# Reading an antibody interface on a ribosomal protein acetyltransferase

A phenylalanine stands out from a helix of the target, offering an aromatic surface with acidic side chains nearby. The target is the [ribosomal protein bS18]-alanine N-acetyltransferase of Ilyobacter, possibly just one domain of it, and the binder is an antibody Fv. Nothing here is measured: every structure and every effect on binding is predicted.

Target sequence: MQIIQGMDTDNIEELYQLEKKYFPGNYYSRDSLFKMLENSRYYFWGVWKKERLIGYVILLDSIDIFEIIKIAVNTSCRNQGIGEKMLRTILQNVEKNIHLEVRESNLAAIKLYEKMGFKNLFKRKDYYGDTGEDALVMALSKQ

Starting binder: VH: QVQLVQSGAEVKKPGSSVKVSCKVSGGSFNDYSVNWVRQAPGQGLEWMGRIVPMFDKTNYAQKFQGRVTITADESTSTAYMELSSLRSEDTAVYYCARKSGYRLSIIWGQGTMVTVSS VL: DIQMTQSPSSLSASVGDRVTITCQASQDVRRFFNWYQHKPGKAPNLLISDASILNTGVPSRFSGSGSGTHFTFTISSLQPEDIATYYCQHNNPAYPSTFGQGTKLEIK

A model of the two together, with the target as the first chain:
Amino acid sequence: MQIIQGMDTDNIEELYQLEKKYFPGNYYSRDSLFKMLENSRYYFWGVWKKERLIGYVILLDSIDIFEIIKIAVNTSCRNQGIGEKMLRTILQNVEKNIHLEVRESNLAAIKLYEKMGFKNLFKRKDYYGDTGEDALVMALSKQ
Amino acid sequence: QVQLVQSGAEVKKPGSSVKVSCKVSGGSFNDYSVNWVRQAPGQGLEWMGRIVPMFDKTNYAQKFQGRVTITADESTSTAYMELSSLRSEDTAVYYCARKSGYRLSIIWGQGTMVTVSS
Amino acid sequence: DIQMTQSPSSLSASVGDRVTITCQASQDVRRFFNWYQHKPGKAPNLLISDASILNTGVPSRFSGSGSGTHFTFTISSLQPEDIATYYCQHNNPAYPSTFGQGTKLEIK
């Protein structure tokens, strides 16, 4: 049904269009995406349905941990377990603890992360510049 | 529906250069890198280099560094591979390849036979 | 450049046999890893991308696994049309790509 696969520099245009769609005030330029994709510390995963990119994750190897830099899944596909499948694929491919920041208002994402075993560590106040909203810092221990 | 059509076979003398063209039709030219691969008689596949047309960015295999130049012309949707200082061991079929845009499949050109003989 | 070493270099098997080919990269290529089938007179045919993802139209008897530096390609039940040379390739965008030396598969 859906394909979950690593991304490379040939995915820039389709990724850029989704970046603009999902993060209209905070998206990466084509040049930034190219530099990130050439950098061995960044891991990009995509989800395709009927040849269309419908979701993605950007993961950074920060030496001690992995950080989820961005994650997007088409909202019409959330009840089909796509986000869970994508995260499970990522977890099978990393050997370090994983950290993320999520908007405290994003209850669906928080619920998914809790289901996958992420635990709430702390809050960062006024973390998101566009809304002034707090970030919830969550982590998954591989041990 | 994406097709890659290469220029015709060539016979070259040692020390000369060859420039093989690869015209992309039926899809976006700039969105995907064009890779060049060759196979000499009785040998395996050998990656030569690629160009990312969006950024005019190239990468070359170390073996060909200094002899290969890969370019792209957006206006004609054509990529080129030029190999200089030809030797008899450069006799091979040269392919261009890129993603089709469908299910991340790879489409190959028909191949260009380059024969280097004295 | 990253070296890709395939094993074995050639292989002879009977129809119905399980066939396994391995490939080792000299450096970590993560999941940027492909398997190709190449038959004489035809362009190479991509079978598996991202180490384990079957490309469209590829029969389910083909499979791949691995990540990092060690990768495995399997044909669960060899068919007569599977006679070919098989190549591994890394396509990690941080490095020039490379092919393995190939594995020639023949039917007994």

Binder residues are marked HC (heavy chain) or LC (light chain), and unmarked residues are the target's. Numbering is sequential along each chain. Each round mutates the reference, the best design so far.

At the start, CDR-H2 covers that phenylalanine, Phe34. HC Tyr32, HC Ser33 and HC Lys99 surround Asp10 in a loop, while the light chain reaches the strands bearing Gln5, Tyr43 and Trp45.

## Round 1: HC Phe55 to Asp and LC Asp50 to Thr

HC Phe55 to Asp with LC Asp50 to Thr: probably a much worse binder. No reliable pose emerges. In the reference, HC Phe55 rests against Ile12, Arg30, Asp31 and Phe34, while LC Asp50 contacts Gln5 and hydrogen-bonds to the Gly6 backbone. A carboxylate seems ill suited to replace a ring beside Asp31, but either mutation could be responsible.

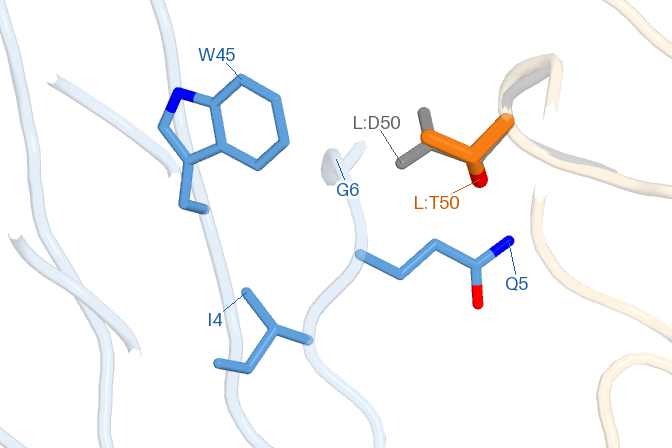
LC Asp50 to Thr, laid onto the earlier pose near Gln5, Gly6 and Trp45, with the old side chain gray, the new one orange and target residues blue. Only one of the repeated predictions is pictured each time, with dashes for its possible hydrogen bonds; the text counts only contacts that most of the models share.

## Round 2: LC Arg30 to Met

Here LC Arg30 becomes Met, and the predicted result is a far looser binder than the reference, with no dependable placement. The CDR-L1 arginine hydrogen-bonds to the backbone of Ser40 and Tyr42 and lies against Tyr43. Methionine keeps much of the length but has no side-chain donors, which suggests that the polar tip matters.

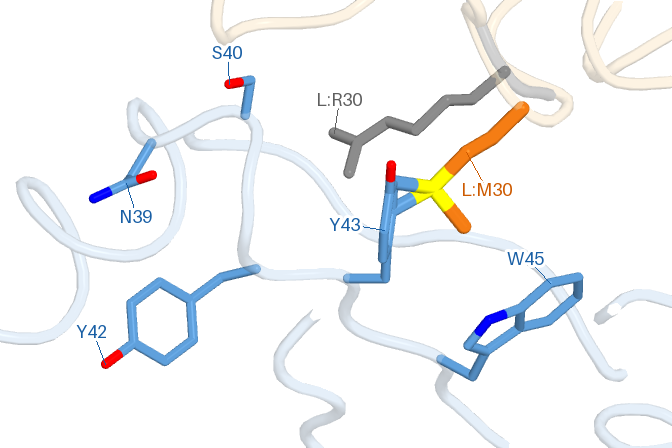
LC Arg30 to Met, beside Ser40, Tyr42 and Tyr43.

## Round 3: HC Gly101 to Ala

For the HC Gly101 to Ala variant, the interface is predicted to bind far worse. The glycine has no lasting target contact and the variant has no trustworthy pose, so contacts cannot explain this. CDR-H3 may need a backbone shape or a tight fit that only glycine allows.

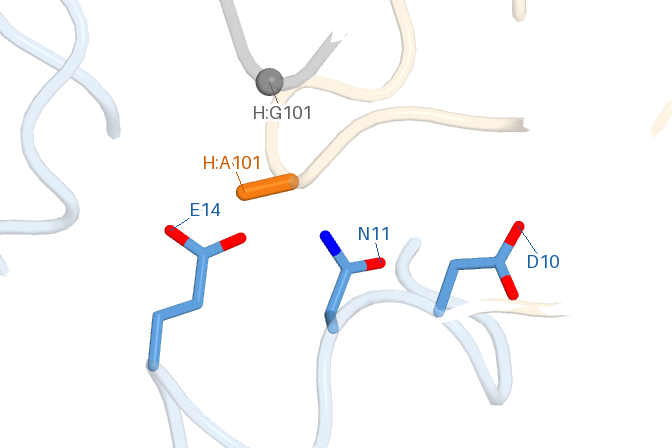
HC Gly101 to Ala, laid onto the earlier pose near Asp10, Asn11 and Glu14.

## Round 4: HC Ser33 to Pro and LC Arg30 to Ile

With HC Ser33 to Pro and LC Arg30 to Ile, the binder is expected to bind much less readily. Its position is uncertain. HC Ser33 hydrogen-bonds to Asp10 through both backbone and side chain, and proline has neither an amide hydrogen nor a hydroxyl. Isoleucine, like methionine, lacks the donors of LC Arg30. Both losses could contribute.

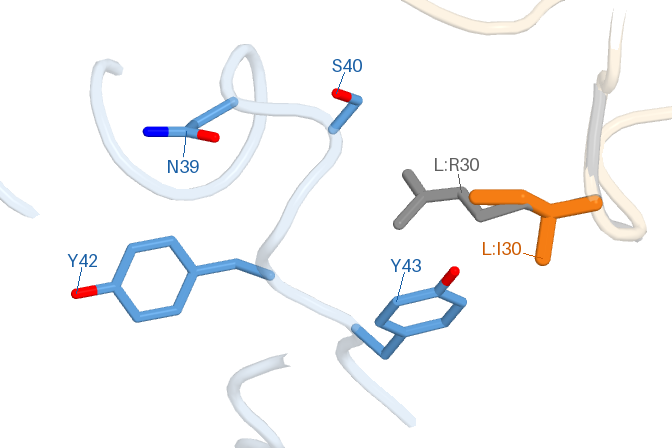
LC Arg30 to Ile, laid onto the earlier pose near Ser40, Tyr42 and Tyr43.

## Round 5: HC Lys57 to Tyr and HC Tyr102 to Arg

As for HC Lys57 to Tyr with HC Tyr102 to Arg, the binder ends up with better predicted binding and becomes the reference. HC Lys57 touches Phe34 and forms a salt bridge with Glu38; the tyrosine lies against both and hydrogen-bonds to Glu38. HC Arg102 only grazes Glu51, where the old ring rested, and LC Ala94 gains contact with Ser40. A ring with a hydroxyl plausibly suits the Phe34 and Glu38 pair, though neither mutation is tested alone.

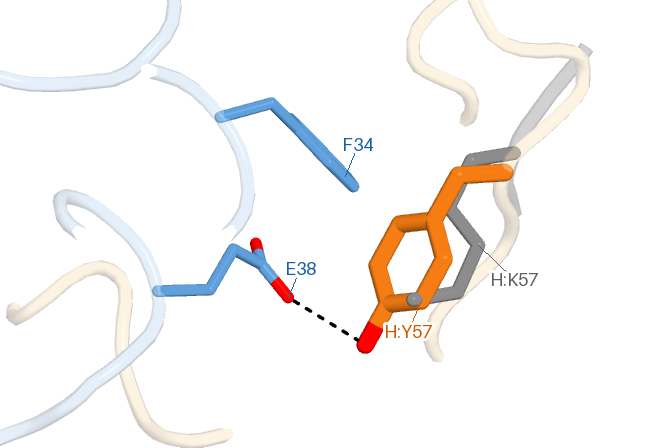
HC Lys57 to Tyr, beside Phe34 and Glu38.

## Round 6: LC Asp50 to Thr

The LC Asp50 to Thr mutation, now alone, seems to hurt predicted binding. This CDR-L2 position trades contact with Gln5 for Trp45. Salt bridges appear from HC Arg102 to Glu51 and from LC Arg30 to Asp61, but hydrogen bonds from HC Arg103 to Glu51 and from LC Arg30 to Tyr42 disappear, as does the packing of HC Tyr57 on Glu38. The new charge pairs apparently do not compensate, and the reference stays.

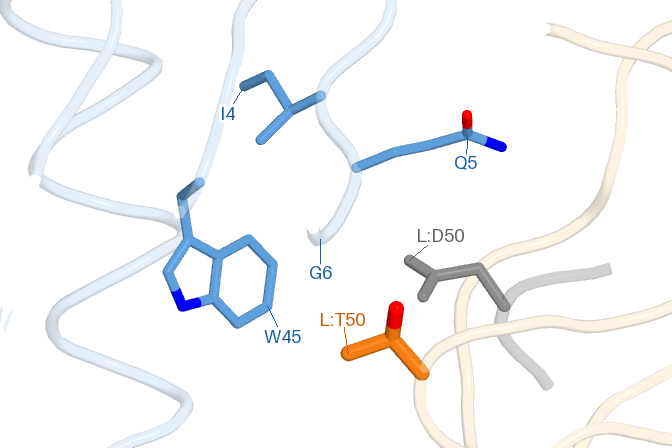
LC Asp50 to Thr, beside Gln5, Gly6 and Trp45.

## Round 7: LC Ala94 to Arg

LC Ala94 to Arg: probably a worse binder, so the alanine stays. Both side chains touch Ser40 from CDR-L3, and LC Ser49 gains a hydrogen bond to Gln5. The contacts give no clear cause, although the arginine finds no salt bridge to repay confining its long chain.

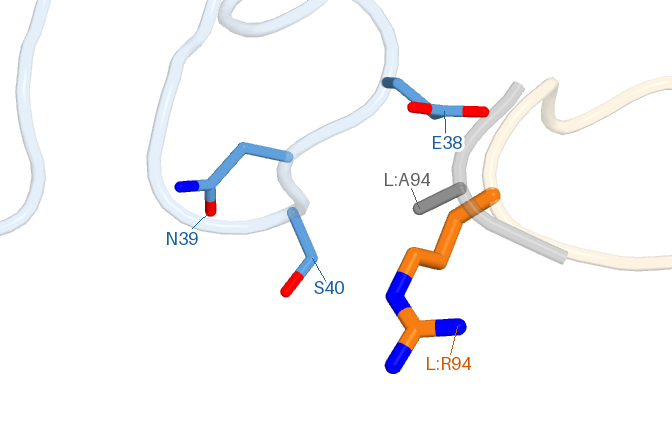
LC Ala94 to Arg, beside Glu38, Asn39 and Ser40.

## Round 8: HC Phe55 to Ala and HC Tyr57 to Gln

This round pairs HC Phe55 to Ala with HC Tyr57 to Gln, and the modelled binder is far looser than the reference. It has no convincing pose. Both rings that cover Phe34 go at once. Alanine probably cannot span Ile12 to Phe34, and glutamine might still hydrogen-bond to Glu38 but offers less packing surface.

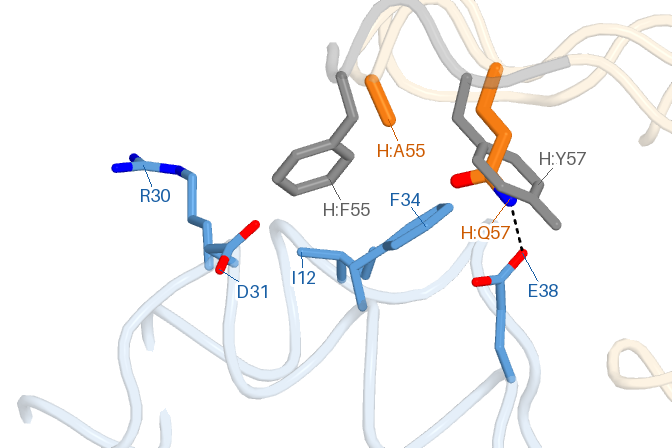
HC Phe55 to Ala and HC Tyr57 to Gln, near Ile12, Phe34 and Glu38.

## Round 9: HC Phe55 to Tyr

For the HC Phe55 to Tyr variant, the computed interface binds better, making it the new reference. The ring keeps Ile12 and Phe34 but loses steady contact with Arg30 and Asp31. Across the interface, LC Arg30 exchanges its Tyr42 hydrogen bond for a salt bridge with Asp61, LC Arg31 meets Asn93, and LC Phe32 meets Tyr43. The hydroxyl shows no hydrogen bond of its own, so the benefit may come from a small reseating of the Fv.

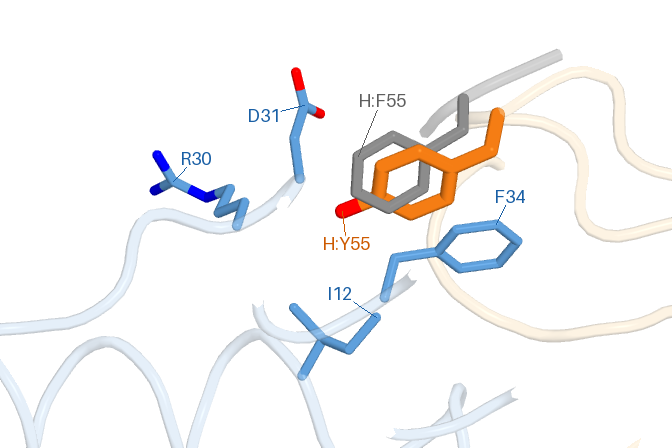
HC Phe55 to Tyr, among Ile12, Arg30, Asp31 and Phe34.

## Round 10: HC Val52 to Ser

With HC Val52 to Ser, the binder is predicted to bind much less readily. Valine presses against Phe34, whereas serine merely brushes it and Thr9, and LC Phe32 loses Tyr43. The branched, nonpolar side chain probably fills space beside the target's ring that a smaller one leaves open.

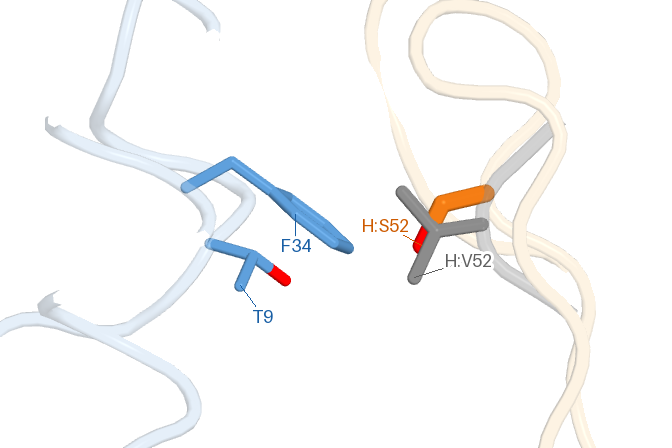
HC Val52 to Ser, beside Thr9 and Phe34.

## Round 11: LC Ile53 to Leu

As for LC Ile53 to Leu, predicted binding ends up worse. Isoleucine lies on Ile3 and Gln5 of the target's first strand; leucine keeps only Gln5, and LC Phe32 again loses Tyr43. The two are isomers, so the position of the branch seems to matter.

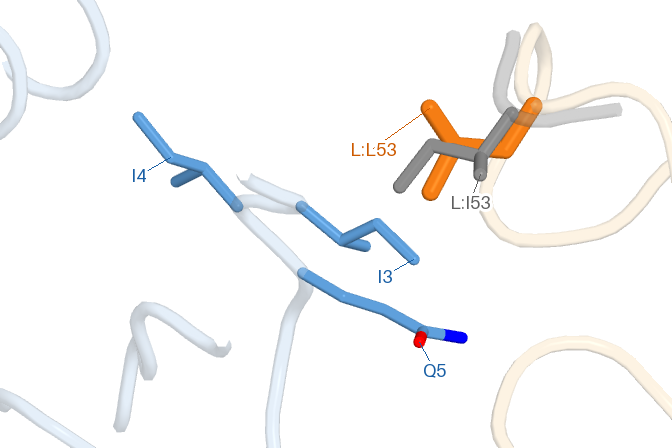
LC Ile53 to Leu, beside Ile3, Ile4 and Gln5.

## Round 12: HC Val52 to Ala and HC Arg102 to Glu

Combining HC Val52 to Ala with HC Arg102 to Glu seems to hurt predicted binding badly. The pose is unresolved. Alanine, like serine, removes bulk beside Phe34, while glutamate puts a negative charge where the arginine skims Glu51. Either could be costly.

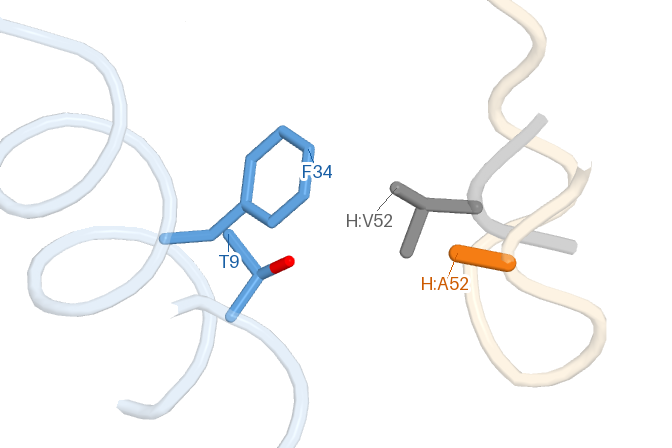
HC Val52 to Ala, near Thr9 and Phe34.

## Round 13: HC Tyr32 to Ser and HC Met54 to Tyr

HC Tyr32 to Ser with HC Met54 to Tyr: probably a much worse binder. The variant cannot be placed reliably. Serine removes the ring lying on Asp10, and tyrosine adds rigid bulk where methionine only grazes Glu13. Lost cover and crowding are both possible causes.

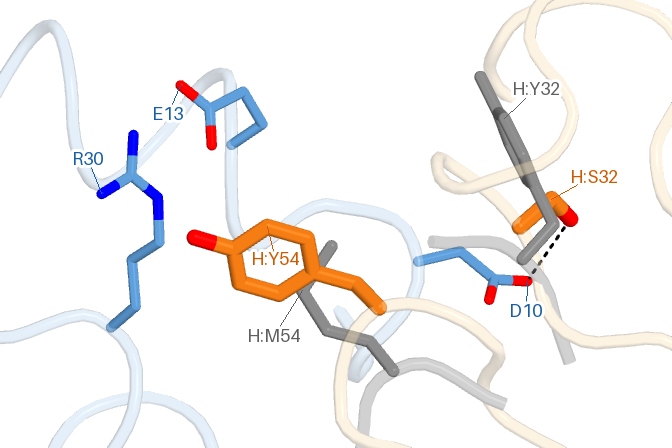
HC Met54 to Tyr and HC Tyr32 to Ser, near Asp10, Glu13 and Arg30.

## Round 14: LC Asn92 to Phe

Here LC Asn92 becomes Phe, giving a binder predicted to be tighter than the reference, which it replaces. The asparagine has no persistent contact, but the ring settles on Ser40. LC Ala94 and LC Tyr95 leave Ser40, and LC Pro93 leaves Asp8. Meanwhile Glu38 gains a salt bridge from HC Arg50 and a backbone hydrogen bond from LC Ala94, and LC Arg30 regains Tyr42. The ring may reposition CDR-L3 so that Glu38 is better held.

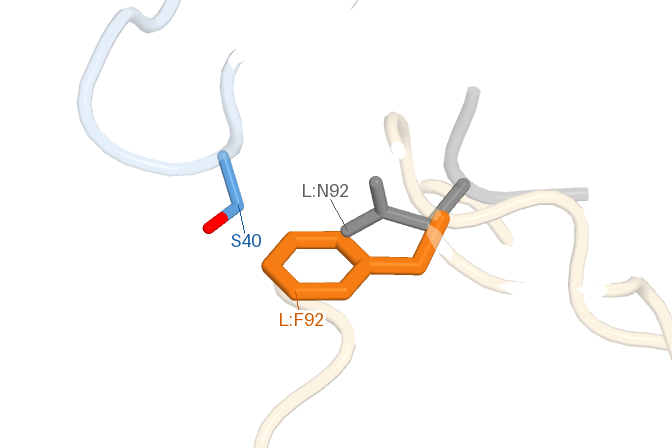
LC Asn92 to Phe, beside Ser40.

## Round 15: HC Asp31 to Tyr

For the HC Asp31 to Tyr variant, the interface is predicted to bind worse, and the aspartate stays. It lightly touches Thr9, Asp10 and Glu13, while tyrosine packs against Glu13. HC Tyr55 adds contact with Asp31 and a hydrogen bond to the Arg30 backbone, and HC Arg103 reaches Ile3. Added contacts and one less acid near Glu13 look favorable, so the loss is unexplained.

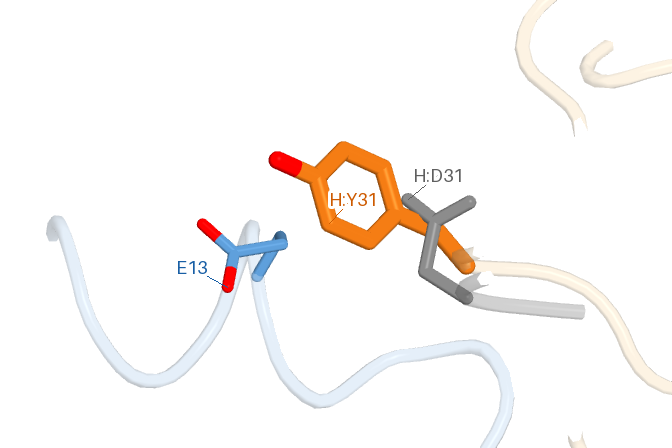
HC Asp31 to Tyr, beside Glu13.

## Round 16: HC Tyr55 to Ile and LC Ser49 to Leu

With HC Tyr55 to Ile and LC Ser49 to Leu, the binder is expected to bind far less readily. No credible pose results. Isoleucine is hydrophobic but lacks the flat face now spread over Ile12, Arg30 and Phe34. Leucine enlarges a framework position that just reaches Gln5. Their effects cannot be separated.

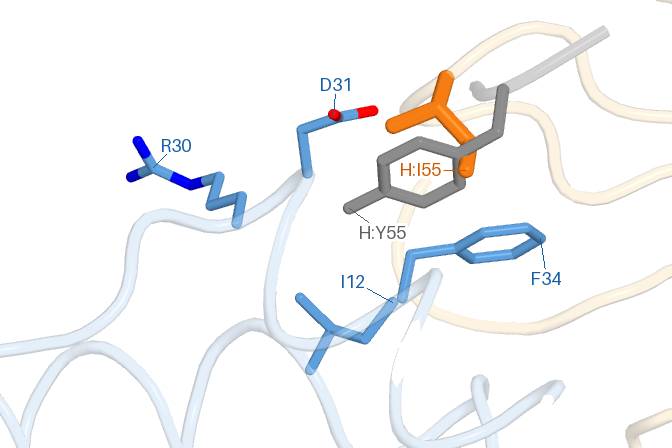
HC Tyr55 to Ile, among Ile12, Arg30, Asp31 and Phe34.

## Round 17: HC Tyr55 to Phe

As for HC Tyr55 to Phe, the binder ends up with worse predicted binding, so tyrosine stays. Phenylalanine keeps Ile12, Arg30 and Phe34 and adds Asp31, while LC Pro93 regains Asp8. However, LC Arg30 loses Asp61 and LC Arg31 loses Asn93. This mirrors round 9, supporting the idea that the hydroxyl influences how the light chain sits.

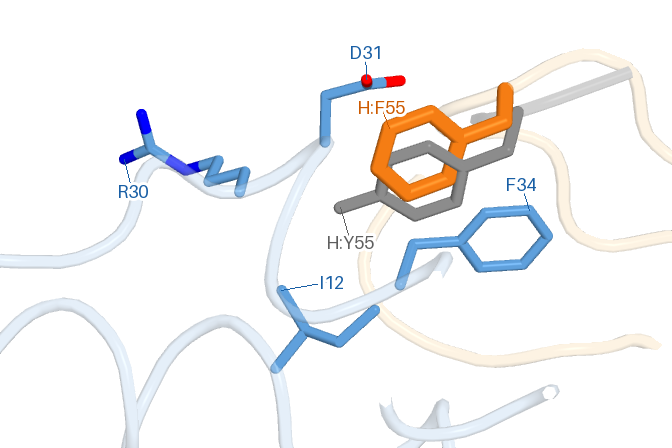
HC Tyr55 to Phe, among Ile12, Arg30, Asp31 and Phe34.

## The final design

The best design is that of round 14, predicted to bind far better than the start, with a confidently modelled interface. It carries HC Phe55 to Tyr, HC Lys57 to Tyr, HC Tyr102 to Arg and LC Asn92 to Phe.

Final binder: VH: QVQLVQSGAEVKKPGSSVKVSCKVSGGSFNDYSVNWVRQAPGQGLEWMGRIVPMYDYTNYAQKFQGRVTITADESTSTAYMELSSLRSEDTAVYYCARKSGRRLSIIWGQGTMVTVSS VL: DIQMTQSPSSLSASVGDRVTITCQASQDVRRFFNWYQHKPGKAPNLLISDASILNTGVPSRFSGSGSGTHFTFTISSLQPEDIATYYCQHNFPAYPSTFGQGTKLEIK

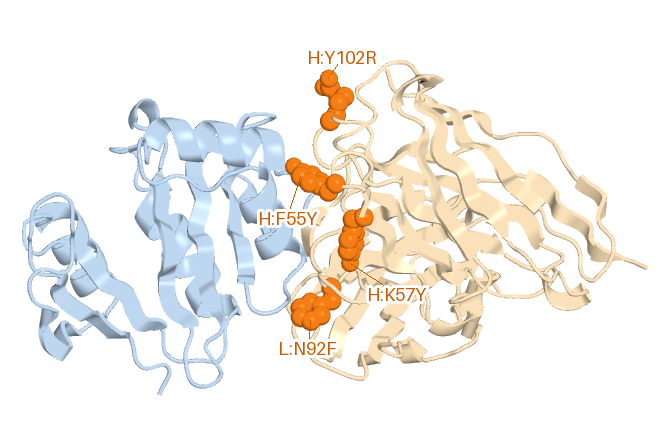
The whole final complex, with the target pale blue, the binder pale orange and side chains that differ from the start as orange spheres.

## What this target wants

The predictions favor enclosing Phe34 with a branched nonpolar residue, HC Val52, and the rings of HC Tyr55 and HC Tyr57. Tyrosine is preferred to phenylalanine at HC 55, while the evidence for HC 57 comes from paired mutations.

Around that core, the favored design gives acids polar partners: HC Ser33 and HC Lys99 at Asp10, under the HC Tyr32 ring, and HC Arg50 and HC Tyr57 at Glu38. On the light chain, the predictions favor arginine at LC 30 for the Ser40 and Tyr42 backbone and Asp61, a ring at LC 92 over Ser40, and LC Asp50 and LC Ile53 along the first strand.

They disfavor shrinking the side chains around Phe34, making LC 30 nonpolar, and enlarging HC Gly101, HC Asp31 or LC Ala94 in the ways tried. Extra contacts alone do not guarantee better predicted binding.